# Designing a nanobody against a DUF6314 protein

The target was a DUF6314 domain-containing protein from Rhodobacterales, and the sequence used may represent just one domain of it.

Target sequence: MLTLADFAGTWRLHRTIEDHLGPPGRFEGVASLRPEGDGLRYREDGVLRLGDGPAMAAHRDYLWHHAGDLIEVRFPDGRPFHAFRPEGCAPGTDHPCGLDLYRVTYDVTAWPAWGTEWVVTGPAKDYRMRSAYRRA

The binding site lay across several strands and their adjoining loops, mixing hydrophobic side chains with charged groups and accessible backbone. The binder was a nanobody, numbered here sequentially along its chain rather than by an antibody scheme.

Starting nanobody: EVQLQASGGGLVQPGGSLRLSCAASGITVEYFIMSWYRQAPGKQREVVATIVNDDRIHYQDSVEGRFTISRDMAKNTVYLQMNSLKPEDTAVYFCNARNPYYPSLNYWGQGTQVTVSS

Computed backbone of the complex, before any changes:
């Protein structure tokens, strides 16, 4: 079973987006997990393209911490997001947000390559997002 | 630079109509969730209408049947047609563009004042 420290460092990130309400998307970028406090700060920066549209620079941040055998992921302001077991290929905890539902699966079976899949549904959202990470 | 330029506000009598326009540059409205919000004095900003695509449109209950959100891809513009206006619709109206995948891609226009009064 992996620990939080195993994720530290810099990762190349490739992401595809299948959206039932819009064009398909791609994201290429870099994610970093660096020590901050008693956990890691996750930061991704990259370029999003939707359909044949223009490149759009995009980023996001999260805070990663141990929670027993789980890794807990929080938004930068400390609000809870989800948690996952860093083992095999398994779902993390669901995140309801207003009328939206965010569901995630983490796959570490091919470590150090790893990935996620998000399925997001709501009044204005209906998409699946697959992310592949490999060490930079 | 991303800009959302809202226009079309004004003073109108109860029962009247106005059409708000939100002209976008630096983004393509097709790729964004487009919304109109409003803020009355002393109140919090609230969503009025949202268009994800032509088949997925949402309205606040108090405006459904009276307001229509639409978009023109060729002009890269979003509209809010406001009919049967009431004094309760008096507010500053704001255009918003947001990306469903990345919160860093969230843009606001300048407000346009709508006043419904005798």
């Amino acid at each position: 079973m992996l620990t939080l420290a195993d994720f530290a460092g810099t990762w190349r990130l490739h992401r595809t987006i299948e959206d039932h309400l819009g064009p398909p998307g791609r994201f290429e970028g870099v994610a970093s997990l660096r020590p901050e406090g008693d956990g890691l700060r996750y930061r991704e920066d990259g370029v999003l393209r939707l359909g044949d549209g223009p490149a759009m620079a995009a980023h996001r941040d999260y805070l990663w911490h141990h929670a027993g055998d789980l890794i807990e992921v929080r938004f930068p302001d400390g609000r809870p997001f989800h948690a996952f077991r860093p083992e095999g290929c398994a779902p993390g905890t669901d995140h309801p947000c207003g009328l939206d539902l965010y569901r995630v699966t983490y796959d570490v079976t091919a470590w150090p390559a790893w990935g996620t899949e998000w399925v997001v549904t709501g009044p204005a959202k209906d998409y699946r997002m697959r992310s592949a990470y490999r060490r930079a | 630079e991303v800009q959302l330029q809202a226009s079309g506000g004004g003073l109108v009598q109860p029962g009247g109509s106005l059409r708000l326009s939100c002209a976008a540059s630096g983004i393509t409205v097709e790729y964004f969730i487009m919304s109109w919000y409003r803020q009355a004095p002393g109140k919090q900003r609230e969503v009025v209408a949202t268009i994800v695509n032509d088949d997925r449109i949402h309205y606040q209950d108090s405006v459904e049947g009276r307001f229509t959100i639409s978009r023109d891809m060729a002009k890269n513009t979003v509209y809010l047609q406001m009919n049967s206006l009431k004094p309760e619709d008096t507010a500053v109206y704001f255009c918003n563009a947001r990306n469903p995948y990345y919160p860093s891609l969230n843009y606001w226009g300048q407000g346009t004042q709508v006043t419904v009064s005798s």

All structures and binding changes below were predicted computationally, and none was observed in an experiment. Each trial added mutations to the template, meaning the best design up to that point, and was compared with it. Mutations always refer to the nanobody.

## The CDR1 and CDR3 contacts

In trial 1, variant Y31→F/R98→V had lower predicted affinity than the starting template. In CDR1, F31 lay against target P23, L50 and G53 just as tyrosine had, while in CDR3, V98 gave up a faint contact with target A124. These small changes did not explain the decline, and the template stayed.

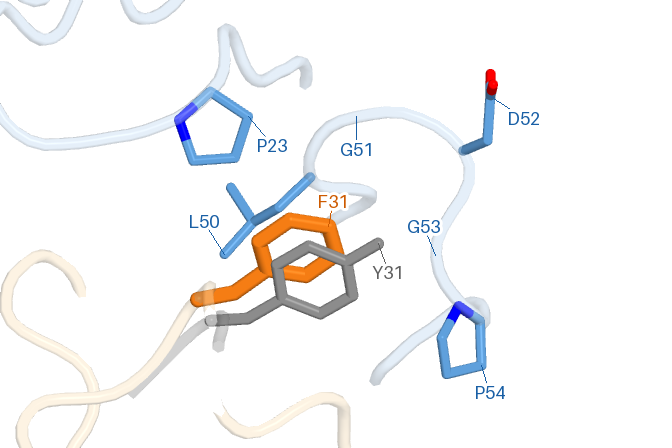
Y31→F near target P23, L50 and G53, with the old side chain gray, the new one orange and target residues blue. These views use one predicted model apiece and draw its polar contacts as dashes; the discussion ignores those that don't recur across predictions.

For trial 2, I33→R/S104→Y, the predicted binding verdict was worse. R33 only grazed the target. In CDR3, S104 had hydrogen-bonded to the backbone of target H59; tyrosine kept the packing but lost that bond, and the binder's L105 left target M56 and A58. The ring may have been too bulky for a close approach to this strand.

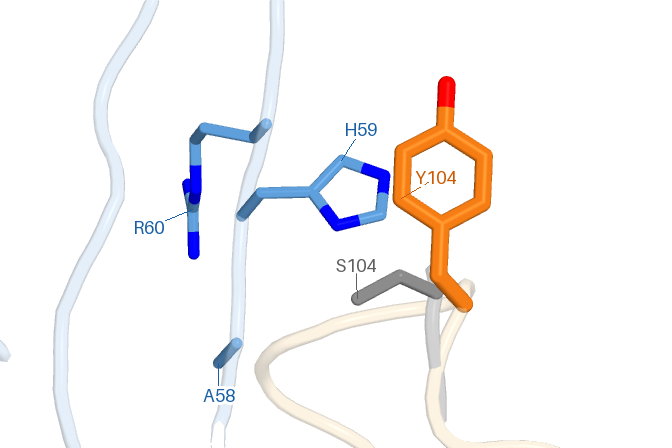
S104→Y beside target A58, H59 and R60.

In trial 3, T28→I/P100→A was predicted to stabilize the complex. I28 in CDR1 brushed target G53 as well as P54. A100 in CDR3 still rested on target K125 but lost proline's backbone hydrogen bond to target Y127, while the binder's R56 gained one to the backbone of target G122. Removing proline may have let the loop settle differently, although neither mutation was tested alone. This variant became the template.

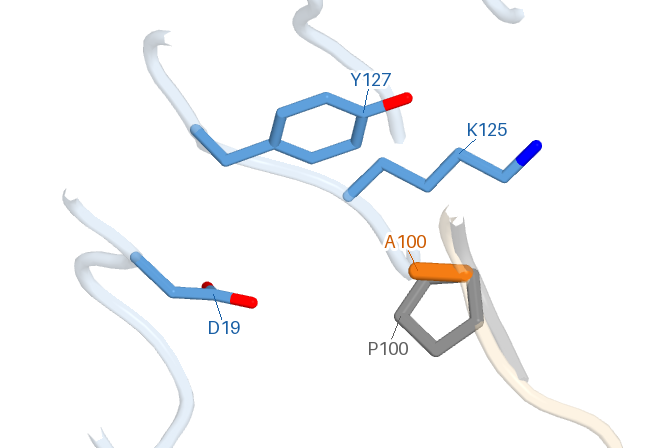
P100→A with target D19, K125 and Y127.

With I33→A/V52→P/N99→P/S104→R engineered in for trial 4, the nanobody was predicted to be a far looser partner. No reliable bound arrangement emerged. Previously, V52 in CDR2 had touched target L21 and A124, and S104 had bonded to target H59. The new prolines could have distorted their loops, but the cause remained open.

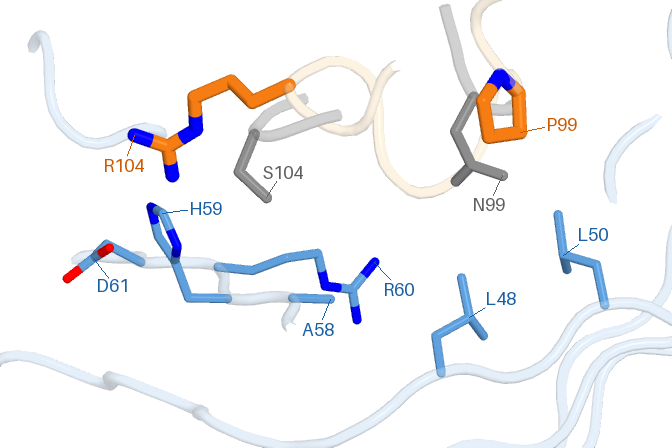
S104→R and N99→P with target L48, L50 and the stretch from A58 to D61.

In trial 5, the Y102→F/S104→N mutant looked like a wash in the prediction. Without its hydroxyl, CDR3 residue 102 lost hydrogen bonds to target R15 and E44, though the ring stayed against target F27, L48, A58 and H59. N104 kept the bond to target H59 and added one to the backbone of target A57. A loss and a gain may have cancelled, and the template was unchanged.

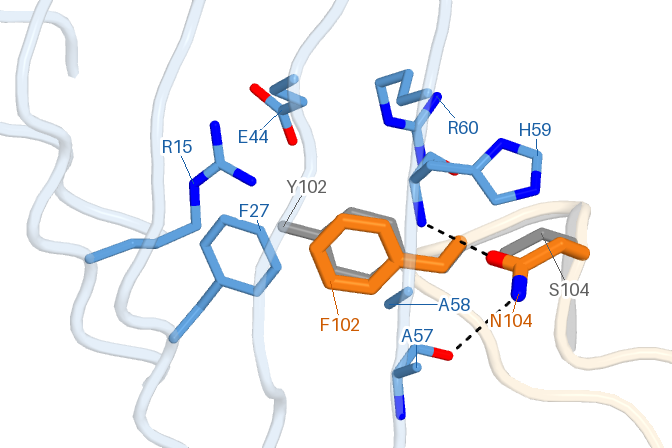
Y102→F and S104→N with target R15, F27, E44 and A57 through R60.

## The target's loops and the strand at H59

The mutations of trial 6, Y31→H/N53→W, were expected to compromise binding. H31 preserved the packing on target P23 and L50. In CDR2, W53 replaced a hydrogen bond to the backbone of target L21 with simple packing, while the binder's V52 lost target L21 and its H58 lost target P123. This suggested that the large indole displaced its neighbors.

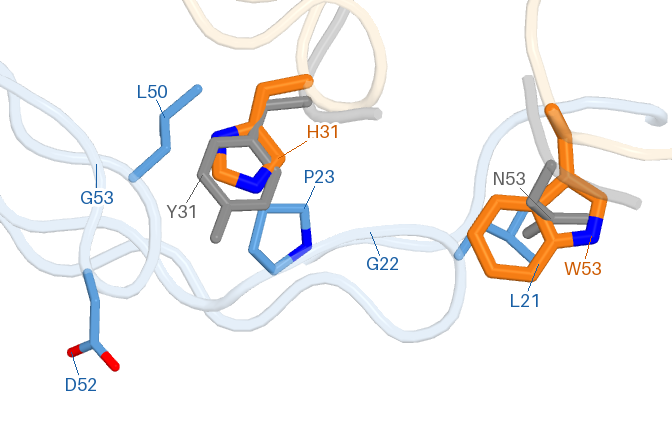
Y31→H and N53→W near target L21, P23 and L50.

In trial 7, variant D54→E/S104→N showed higher predicted affinity. CDR2 position 54 had no lasting contact with either side chain. N104 again bonded to the backbone of target A57 and H59, and it packed on target A58, which the binder's L105 relinquished. An amide can both donate and accept hydrogen bonds, making asparagine a plausible match for exposed strand backbone, though E54 could have helped indirectly. Both mutations entered the template.

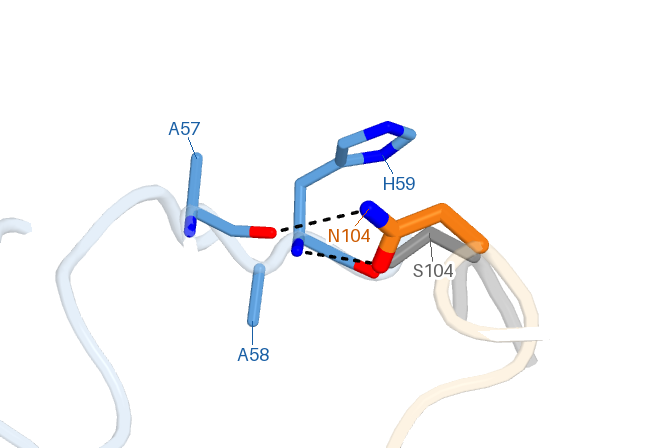
S104→N alongside target A57, A58 and H59.

The computed verdict on trial 8, Y31→M/I33→Y/A100→Q/N104→H, was much worse binding. M31 retained the existing packing, Y33 bonded to the backbone of target A124, and Q100 traded target K125 for Y127 and a hydrogen bond to target D19. However, H104 lost the bond to target A57, and the binder's Y102 no longer packed against target E44. New hydrogen bonds did not guarantee a better prediction.

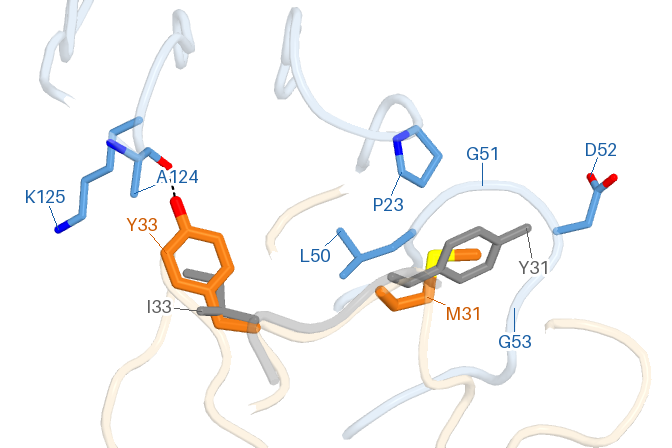
Y31→M and I33→Y with target P23, L50, A124 and K125.

In trial 9, G26→H/V52→Y/Y101→W/N104→D strongly destabilized the modelled complex. In CDR3, W101 touched more target residues than tyrosine had, but lost the hydrogen bond to target D19. D104 lost target A57, Y52 lost target L21, and H26 made no lasting contact. The binder's H58 also left target P123. With so many disturbances, no single mutation could be blamed.

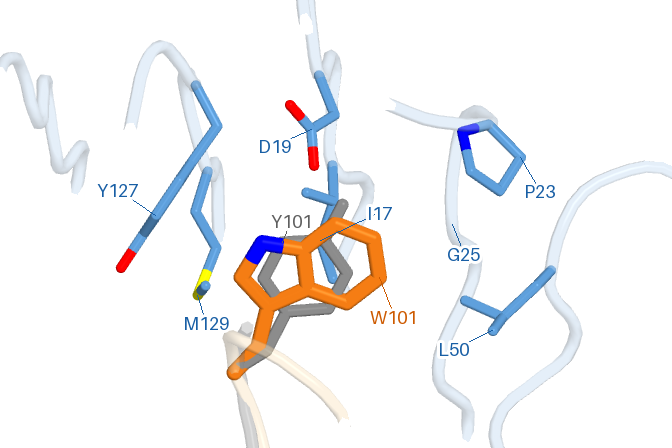
Y101→W among target I17, D19, L50, Y127 and M129.

Given I28→T/V29→I/V52→A/N99→S in trial 10, the target was predicted to find the nanobody a looser partner. A52 still touched target A124 but no longer reached target L21, consistent with a side chain too short to span the loops. The other mutated positions had little or no contact before or after. The decline came despite gains elsewhere, including a salt bridge from the binder's R56 to target D126.

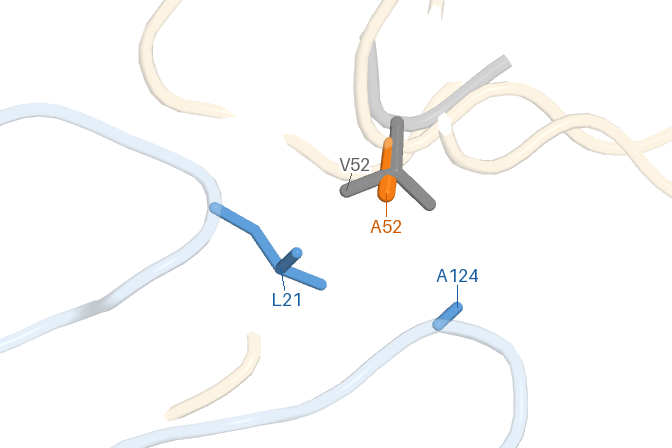
V52→A with target L21 and A124.

The Y31→D/A100→V mutant of trial 11 looked like a large step backward in the model. D31 still touched target P23 and L50, placing a charge against nonpolar groups, which was probably costly. V100 added packing on target Y127, but the binder's H58 lost target P123 and its Y102 lost packing on target E44.

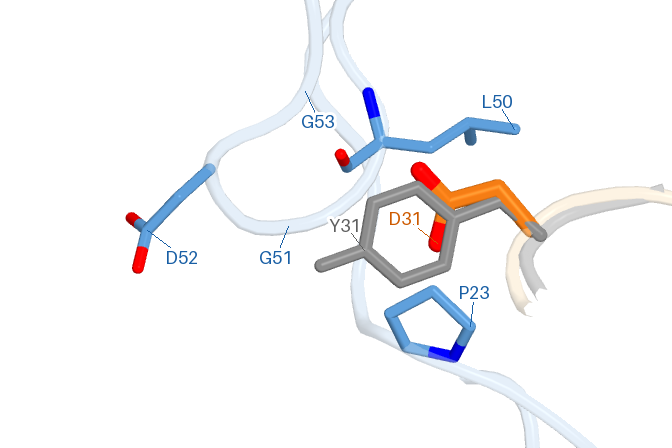
Y31→D beside target P23 and L50 through G53.

Making A100→M/N104→Q, as in trial 12, was expected to weaken binding severely. M100 reached target Y127 as well as K125. The longer Q104 kept the backbone bond to target A57 but lost that to target H59, and the binder's V52 separated from target L21 and A124. The extra length at either position may have shifted the whole nanobody.

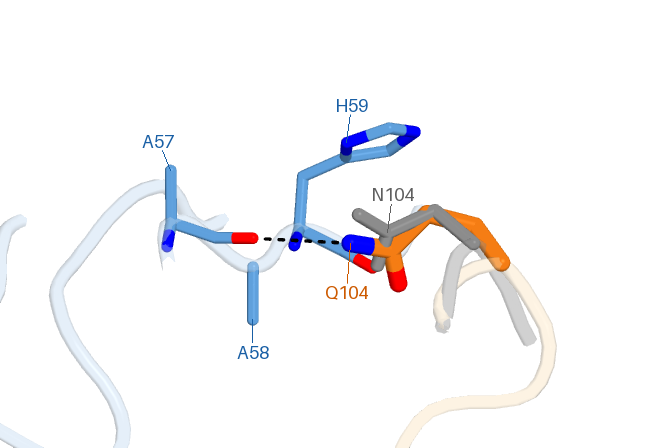
N104→Q alongside target A57, A58 and H59.

## CDR2 and the aromatic residues of the interface

In trial 13, variant R56→G/Y102→R had sharply lower predicted affinity. No dependable docking was found, so only the earlier contacts offered clues. In CDR2, R56 had packed on target L21 and P123 and bonded to the backbone of target G122 and P123, which a glycine without a side chain could hardly reproduce. Y102 had filled a partly hydrophobic site flanked by target R15 and R60, probably an awkward place for another positive charge.

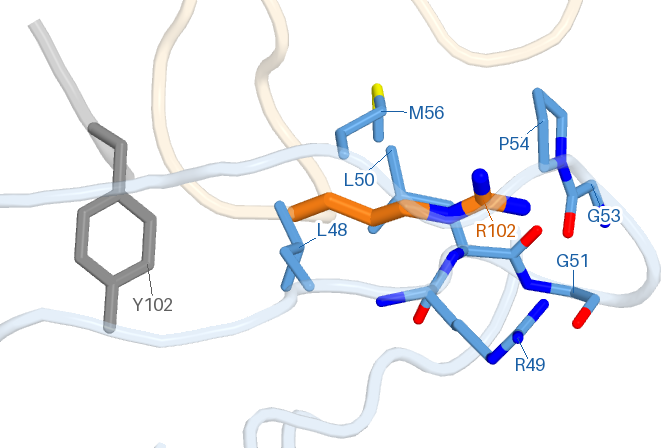
Y102→R, with the variant laid onto the earlier design's pose, near target L48, L50, P54 and M56.

For trial 14, E30→D/Y31→H/H58→F/P103→A, the predicted verdict was improved binding. In CDR1, D30 grazed target P23, and H31 kept its packing while adding a hydrogen bond to the backbone of target L50. In CDR2, F58 gave up a hydrogen bond but stayed on target P123, a natural partner for an aromatic ring. A103 in CDR3 lost contact with target R60, and the binder's R56 lost its bond to target G122.

All four mutations were carried forward, with the credit undivided. Y31→H had also appeared in the weaker variant of trial 6, where it lacked the new bond and was accompanied by W53.

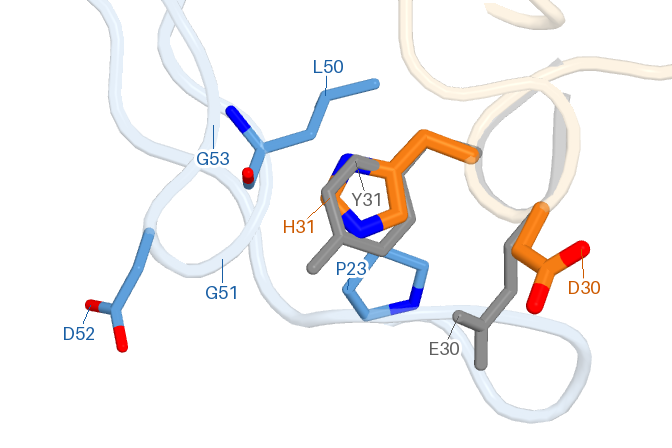
Y31→H and E30→D near target P23 and L50 through G53.

In trial 15, R56→M/Y101→V was computed to destabilize the complex greatly. The binder's M56 still touched target L21 but lost the backbone bond to target P123, and its F58 left that proline too. V101 retained target I17, Y127 and M129 while losing the hydrogen bonds to target D19 and R60. Hydrophobic contact alone was apparently insufficient at one or both positions.

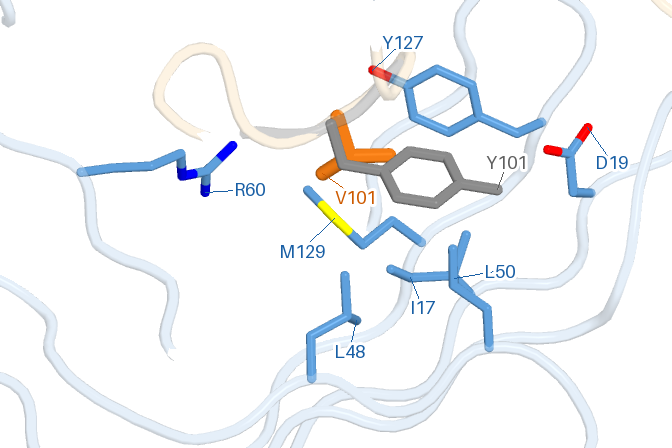
Y101→V with target I17, D19, R60, Y127 and M129.

With I28→L/N99→I/Y101→D/L105→I in trial 16, the nanobody became a much looser partner in the prediction. D101 kept only target Y127, abandoning target I17, D19, R60 and M129. A short acid probably suited neither the hydrophobic surface nor the nearby target D19. L28 lost target P54, I99 remained peripheral, and I105 added target A58.

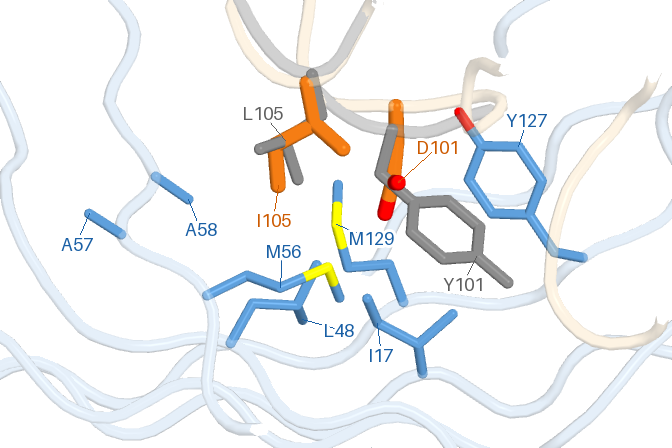
Y101→D and L105→I with target I17, M56, A58, Y127 and M129.

The Y101→E/Y102→D mutant of trial 17 looked like a major setback by computation. The model could not place it on the target with confidence. Both tyrosines had combined broad packing with hydrogen bonds, and their acidic replacements would presumably have left hydrophobic surface uncovered while risking repulsion from target D19 and E44.

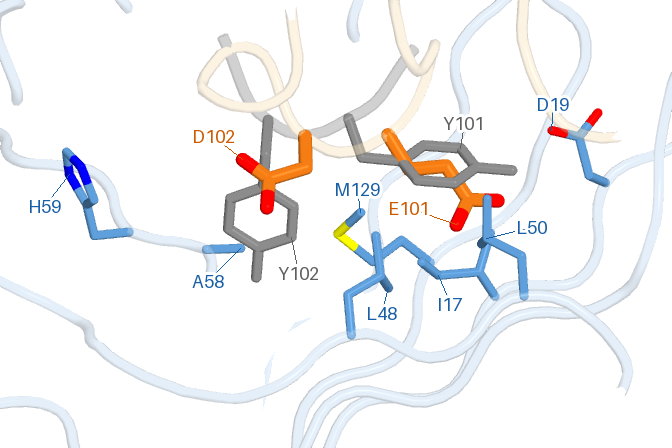
Y102→D and Y101→E, with the variant laid onto the earlier design's pose, near target I17, D19, L48 and H59.

## What the target wants from a binder

The best design was that of trial 14, carrying T28→I/E30→D/Y31→H/D54→E/H58→F/P100→A/P103→A/S104→N. It was predicted to bind far better than the starting nanobody, with a confidently modelled interface.

Final nanobody: EVQLQASGGGLVQPGGSLRLSCAASGIIVDHFIMSWYRQAPGKQREVVATIVNEDRIFYQDSVEGRFTISRDMAKNTVYLQMNSLKPEDTAVYFCNARNAYYANLNYWGQGTQVTVSS

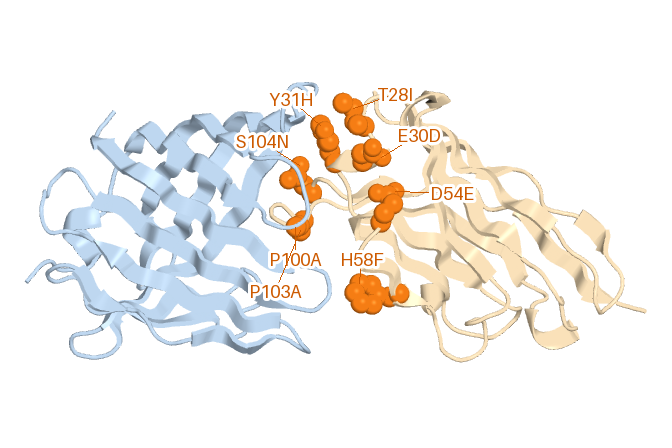
The final complex, with the target pale blue, the binder pale orange and side chains that differ from the start as orange spheres.

The predictions favored an aromatic pair at the center of CDR3. The binder's Y101 covered target I17, Y127 and M129 while hydrogen-bonding to target D19, and its Y102 covered target F27 and L48 while bonding to target R15 and E44. Phenylalanine at 102 was tolerated in the company of N104. Nearby, the preferred designs had alanine at 100, asparagine at 104 against the backbone of target A57 and H59, and L105 joining CDR1's F32 on target M56.

Around this center, the predictions favored the binder's V52 spanning target L21 and A124, N53 and R56 bonding to loop backbone, and an aromatic ring at 58 on target P123. In CDR1, the best design set I28 against target P54 and a histidine at 31 against target P23 and L50.

Variants predicted to bind worse included those with charges at 31, 101 or 102, side chains larger than alanine reintroduced at 100, longer or bulkier side chains at 104, or replacements at 52, 53 or 56. Because mutations always came in groups, these remained patterns rather than individually isolated effects.